The target is a HmuY family protein from Prevotellaceae.

Target sequence: MTGTIVLSFLSCDNIYDDPSEGDPSQHKKDNTYTNINATEYTNWVYLNLKNGSQKTLLYDNTADIPAEWHFALHRYDCKTNGGAALETSYADLEAFRRDAGNGTYARPSDASFKPDVADRIIVDMSGMMQGKVIYANTPKNKELGKWLDVNMSTMPPAYKPSEKVYLLLMKDKTIAAIRFTGFANPNKYNIKGYISFDYIYPVKFKD

Starting minibinder sequence: SIIKLIFIYFREFMRRMRRLYKRFRREMKKLSPKERKKLKKKFKRERKNIKNEFDDYAYLIFRARDEE

Structure prediction before any mutation:
Amino acid sequence: MTGTIVLSFLSCDNIYDDPSEGDPSQHKKDNTYTNINATEYTNWVYLNLKNGSQKTLLYDNTADIPAEWHFALHRYDCKTNGGAALETSYADLEAFRRDAGNGTYARPSDASFKPDVADRIIVDMSGMMQGKVIYANTPKNKELGKWLDVNMSTMPPAYKPSEKVYLLLMKDKTIAAIRFTGFANPNKYNIKGYISFDYIYPVKFKD
Amino acid sequence: SIIKLIFIYFREFMRRMRRLYKRFRREMKKLSPKERKKLKKKFKRERKNIKNEFDDYAYLIFRARDEE
């Protein structure tokens, strides 16, 4: 609101340049994350879909990982907390909710969900001009990672959310439905590396 | 080679950065001190986006090598 901006104008730099301003905790509404800051190669952002919280940690900080989290983001890569994922053909969360609830879409078997696989992420790009980067070993969920279509045939590359609904099966066998909506922060001149999604958790399937 | 590919895209990155600086200089001349502050913030964000796109493209090149 522009009137509020007048009072905030004295701290305008903090609003626009402060790393915490992009923190989705201030933008969270029921079942939505907006502009999660995944711009840094050194970080995982851990997400708790029960309460809509997030926590950003260095890639090698395992001691501070929250007891409860459902999936995490490093750039556009994903990992789960002992879970598994499944891409659906749905592109609309409310259509999916309706069809799950009325039995048109039956709960998939646990075995149809794809678990994380051993992989690695790049955590330091400073050596890229010498053909060298630094990696860290990590599980990655490749099924959930399909959320972002990347086209390298253009300069610059094109990045587009698939707009499909993905299911995330948790350790406790509850299921979330997730639809990613963005890879850029429109409030920060469309800087890439900011991730937005809507979700339903838990999904209710017909008996 | 992977280094050759990175340098091809590095030239495009440099071209976009030169264009951004040229536009920024042109626009700065037309503004009051208050308006310049807002333009500087926009410039910093656009610069970061161009760098992020290059870093992400280099990342994609390294990923493609790793998946061979």

Every structure and binding outcome here comes from computation rather than experiment.

In trial 1, grafting K48R onto the starting design leaves its predicted grip on the target about the same. The lysine, on the binder's second helix, rests against target I191, whereas the arginine forms a salt bridge with target D17. One contact replaces another with no evident profit, and the starting design stays.

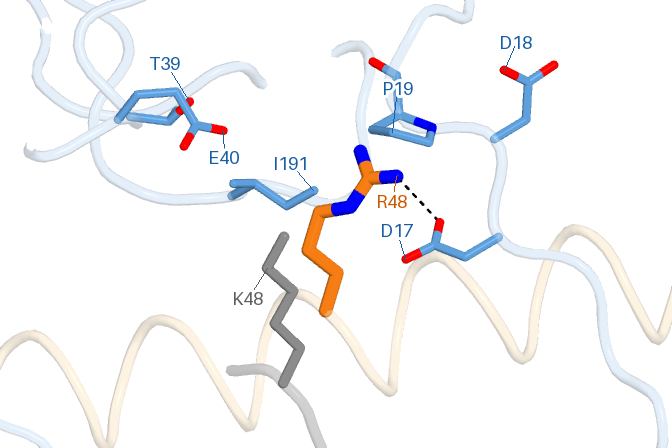
K48R, with the old side chain in gray, the new one in orange, and target residues including D17 and I191 in blue. Throughout, dashed lines are the polar contacts of just the one model drawn; only those that persist from model to model count as bonds in the text.

When F7I, N52D and D56E are introduced in trial 2, predicted binding holds steady. On the first helix, I7 loses the phenylalanine's contact with target M129. On the second, position 52 contributes little before or after, while E56 keeps the salt bridge to target R75 and moves its hydrogen bond from target Y41 to Y159. The binder shifts, losing its hydrogen bonds to target Y135. None of these substitutions is kept.

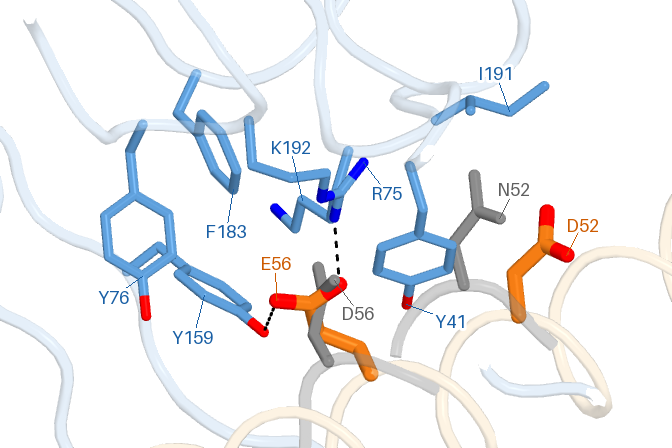
D56E and N52D, with target Y41, R75, Y159 and K192.

What K41H, N52Y and E53W produce in trial 3 is essentially unaltered binding in the model. All lie on the second helix. H41 makes no lasting contact, Y52 leans on target I191, and W53 covers target M155 as well as P156, which the glutamate already reaches. The binder shifts, but the extra aromatic surface brings no net advantage, and the starting design stays.

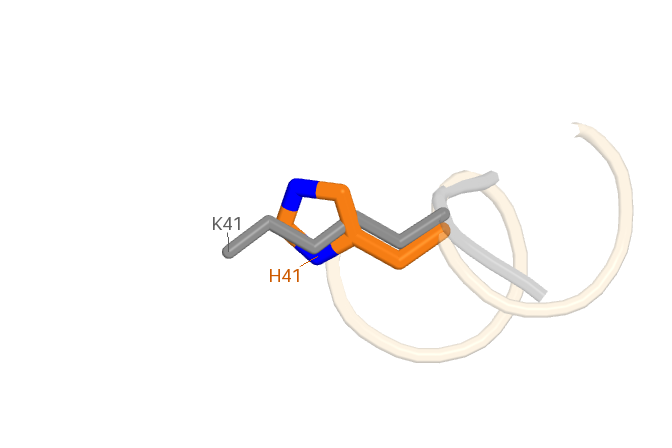
K41H, with the old binder laid onto the new pose and no target residue near enough to draw.

In trial 4, the combination of K48A, D56E and L60Q is predicted to be favorable for binding. On the second helix, L60 lies against target V150, M152 and P157. Glutamine keeps those contacts, and its amide adds hydrogen bonds to target Y76 and Y159. E56 also bonds to Y159 while holding target R75, and A48 largely lets go of target I191. As the binder shifts, its R63 gains a hydrogen bond to target Y76.

Since D56E also appears in the neutral trial 2, Q60 is a plausible contributor, offering polar partners to tyrosines that leucine cannot satisfy, but its effect is not isolated. All three substitutions are carried forward.

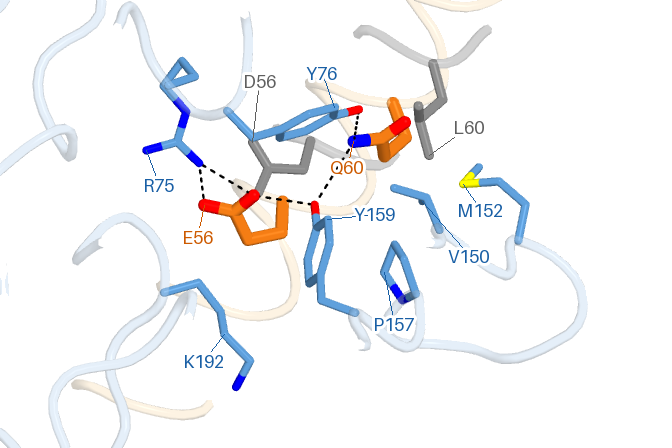
L60Q and D56E, with target R75, Y76, M152 and Y159.

For the N52L variant of trial 5, computed binding deteriorates. In the best design so far, N52 now touches target I191 and hydrogen-bonds to the backbone of target K192. Leucine preserves the first contact but has no polar side-chain group for the second. That loss probably outweighs the nonpolar contacts gained elsewhere, and N52 stays.

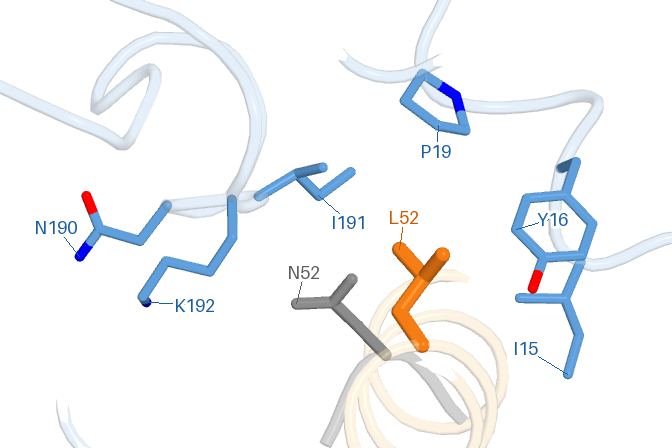
N52L, with target N190, I191 and K192.

Per the model, binding after F13R, A48G and D66E in trial 6 moves downward relative to the best design so far. On the first helix, R13 gives up the phenylalanine's contact with target F9. Near the end of the second, E66 stays against target Y135 but loses the salt bridge to target R120. Glycine at 48 may also destabilize its helix. Any of these could contribute, and all are dropped.

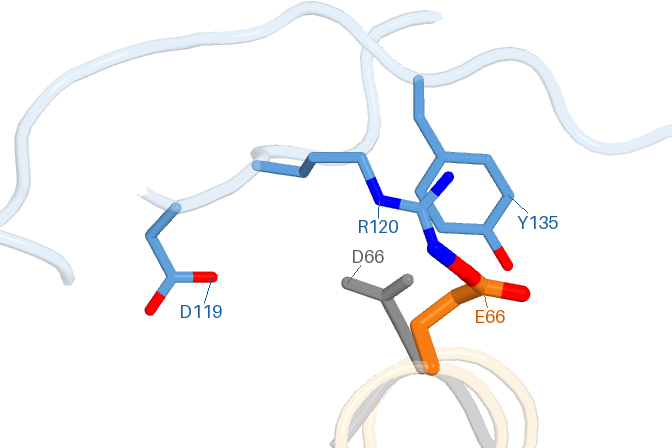
D66E, with target D119, R120 and Y135.

In trial 7, grafting F7K onto the best design so far improves its predicted grip. Both side chains merely graze target M129 from the first helix, and the only gain is elsewhere, between binder N52 and target Y16. The substitution acts alone, so it earns the credit, although the local contacts do not explain why. K7 is carried forward.

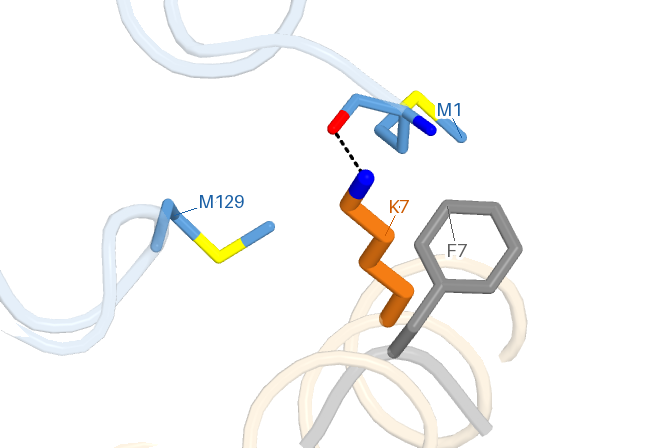
F7K, with target M1 and M129.

When Y21R, K51H and R65Q are introduced in trial 8, modelled binding declines. Position 21, on the first helix, has no stable partner either way. On the second helix, K51 lies along target L10, I15 and Y16, and R65 hydrogen-bonds to target Y135. Their shorter replacements keep none of these contacts, suggesting a loss of reach. The set is discarded.

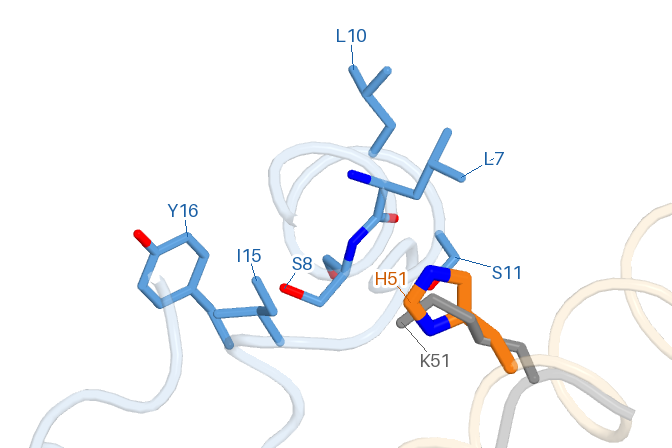
K51H, with target L10, I15 and Y16.

What R45Y, A48S and R65T produce in trial 9 is weaker predicted binding. Along the second helix, Y45 keeps contact with target Y189 and adds K188, but S48 loses the alanine's fit against target Y16 and Y189, and T65 no longer bonds to target Y135. Binder N52 and D55 also lose hold of target Y16, so loosening around that residue may be part of the cost. Nothing is kept.

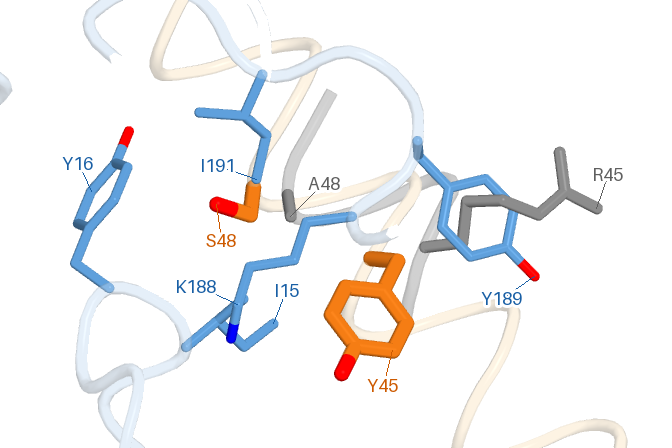
R45Y and A48S, with target Y16, K188 and Y189.

In trial 10, the set I3P, K7N and E68F is computed to be unfavorable for binding. At the start of the first helix, I3 sits against the target loop residues Q130 and G131, and proline loses both. Neither N7 nor the terminal F68 finds a lasting partner. Losing I3 is the most visible cause, but trial 7 shows that position 7 can matter without close contact. All three are dropped.

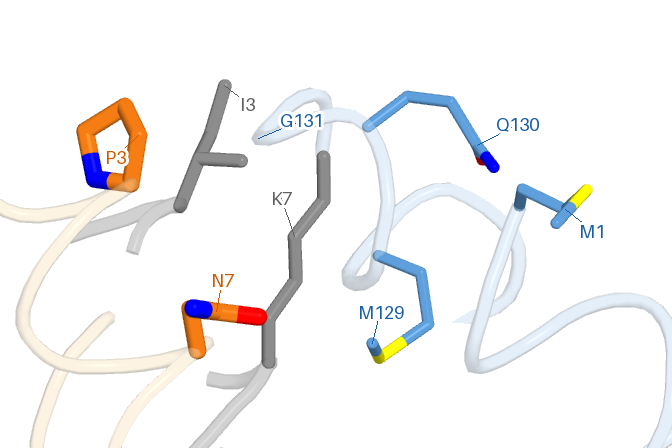
I3P and K7N, with target M129, Q130 and G131.

For the L39V, N52D and Y57S variant of trial 11, binding is expected to improve. All three lie on the second helix, where position 39 has no steady partner. D52 keeps the hydrogen bond to the backbone of target K192 and adds a salt bridge to that lysine. S57 surrenders most of the tyrosine's contact with target M152, M155 and P157.

The new charge pair is an attractive explanation, though it is not tested alone. N52D makes no such contact in trial 2, so its value probably depends on how the binder sits. All three substitutions are carried forward.

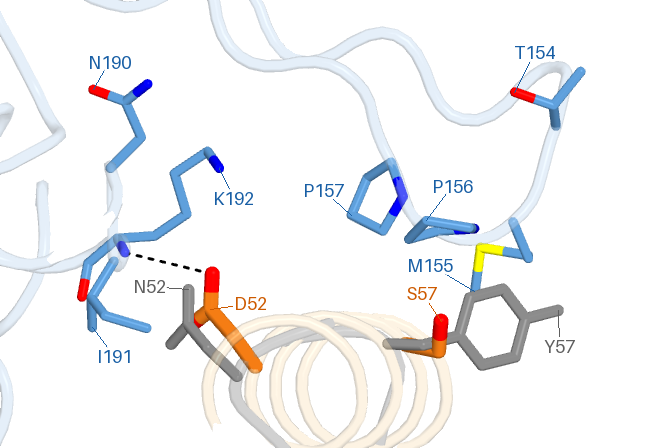
N52D and Y57S, with target M155, P157, I191 and K192.

Per the model, binding after R25I, D52L and R65L in trial 12 falls sharply. Binder positions 25 and 65 have no stable target contacts in either design. L52 still touches target I191 but forfeits both the hydrogen bond and the salt bridge to target K192, and the binder shifts. This echoes trial 5 and points to position 52, without clearing the other substitutions. None is kept.

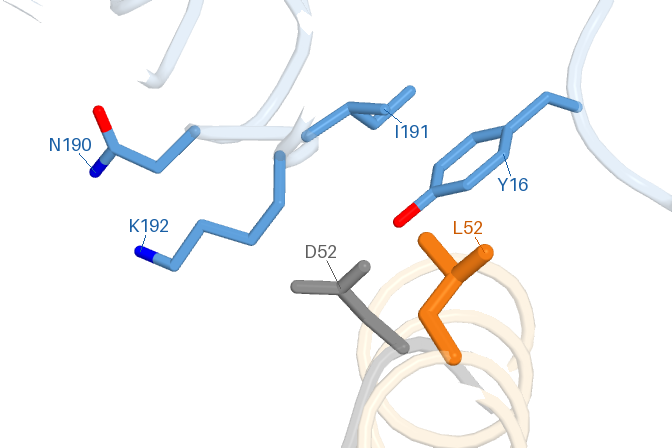
D52L, with target Y16, I191 and K192.

In trial 13, grafting F10A, M14Q and R25H onto the best design so far leaves its modelled grip about where it is. Alanine still touches target M129, Q14 loses the methionine's contact with target V6, and H25 picks up target F9. These first-helix positions appear tolerant, but the changes are not adopted.

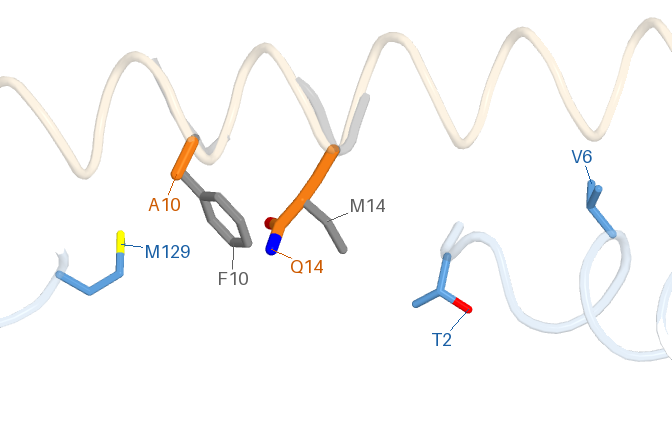
F10A and M14Q, with target T2, V6 and M129.

When Y9W, E53L and E56D are introduced in trial 14, predicted binding declines steeply. On the first helix, W9 keeps target M155 and adds P156, which binder position 53 touches before and after. D56 retains the salt bridge to target R75 and the hydrogen bond to Y159, but, being one carbon shorter, no longer reaches target P157 and K192. Binder F62 also loses a backbone hydrogen bond with target Y135. These losses may contribute, though they do not fully explain so large a drop. The set is discarded.

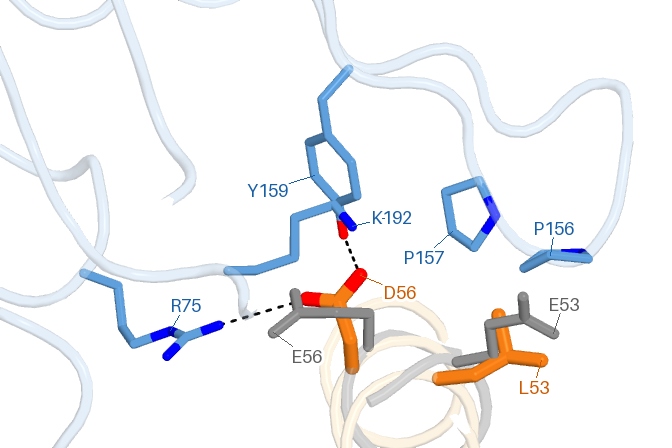
E56D and E53L, with target R75, P156, P157, Y159 and K192.

What I3L produces in trial 15 is much the same computed binding. Leucine keeps the contact with target Q130 and loses G131, so a similar aliphatic side chain seems sufficient at this end of the first helix. I3 stays.

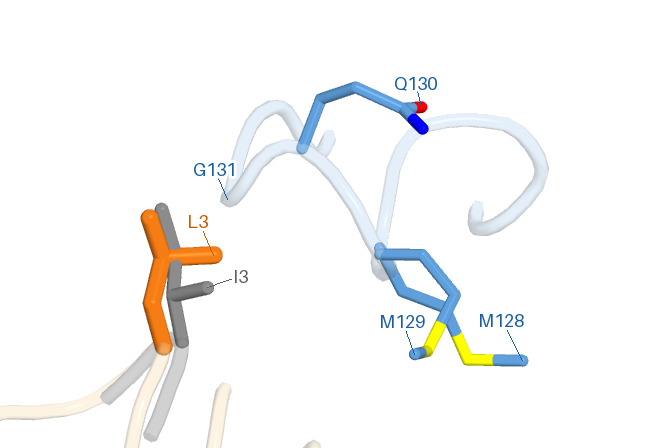
I3L, with target M129, Q130 and G131.

In trial 16, the combination of F10S, Y21W and Y59I is predicted to be strongly unfavorable for binding. On the first helix, S10 still touches target M129, while W21 loses the contact that Y21 now makes with target F9. On the second, Y59 nestles among target Y41, R75, Y76 and I122. Isoleucine keeps Y41 and I122 and adds M125, but loses R75 and Y76, and the backbone hydrogen bond between binder F62 and target Y135 disappears again. A small branched side chain probably fills this site less well than a ring, although it is not tested alone. Nothing is kept.

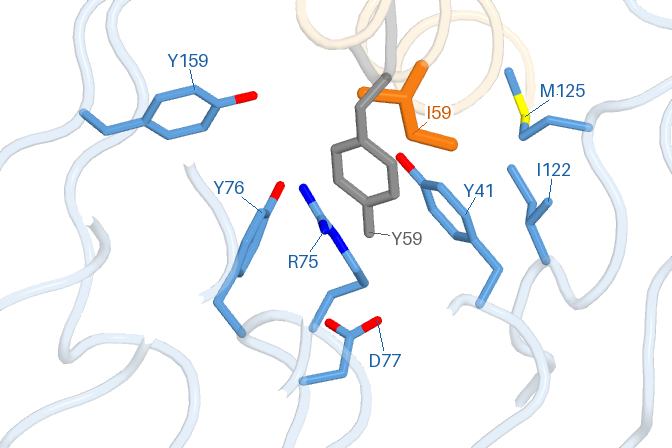
Y59I, with target Y41, R75, Y76 and I122.

For the R47Y variant of trial 17, predicted binding remains about the same. The arginine, on the second helix, only brushes target Y16. Tyrosine hydrogen-bonds to the backbone of target G3 and lies against target V6 and L7, and other binder residues gain contacts with target L10 and D13. This added contact with the target's N-terminal segment brings no clear benefit, and R47 stays.

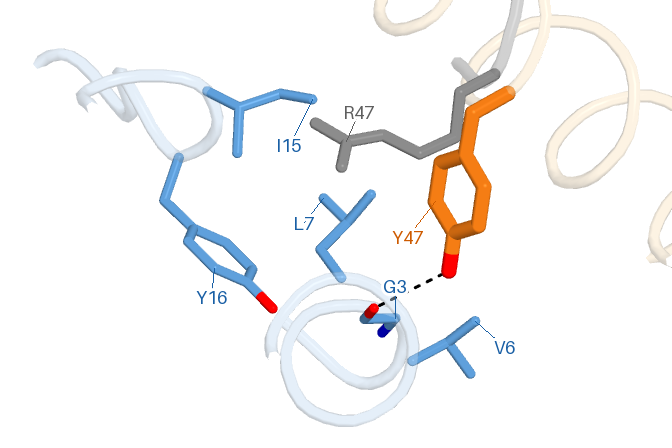
R47Y, with target G3, V6, L7 and Y16.

The best design overall is therefore that of trial 11. It carries F7K, L39V, K48A, N52D, D56E, Y57S and L60Q, and is predicted to bind far better than the starting design, with a confidently modelled interface.

Final sequence: SIIKLIKIYFREFMRRMRRLYKRFRREMKKLSPKERKKVKKKFKRERANIKDEFDESAYQIFRARDEE

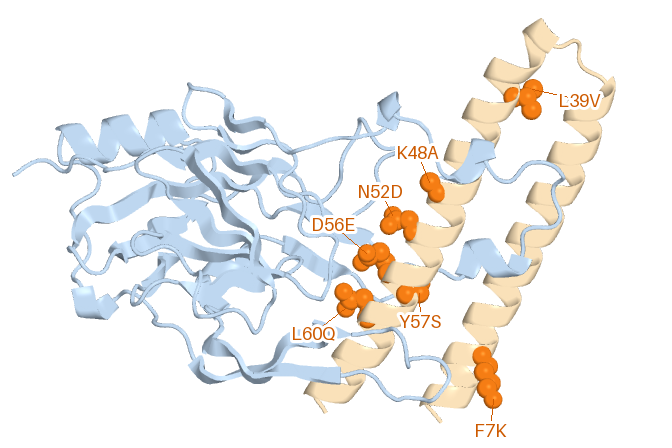
The final complex, with the target in pale blue, the binder in pale orange, and side chains that differ from the start as orange spheres.

The predictions favor a binder whose second helix carries most of the interface and matches the target's polar groups. That means aspartate at 52 for target K192, glutamate at 56 for target R75 and Y159, and glutamine at 60 for target Y76 and Y159. They also favor keeping tyrosine at 59, among target Y41, Y76 and I122. Beside these, binder F62 covers target M125, M128 and V133, while binder R63 and D66 pair with target D77 and R120, respectively. Most of these preferences are inferred from grouped substitutions, and positions 62 and 63 are never varied.

On the first helix, the predictions favor an aliphatic residue at 3 against the target's Q130 loop, and lysine over phenylalanine at 7. They argue most directly against leucine at 52 and, less certainly, against proline at 3, isoleucine at 59, glutamate at 66 and a return to aspartate at 56. Simply adding aromatic contacts, as at 47, 52 and 53, brings no predicted gain.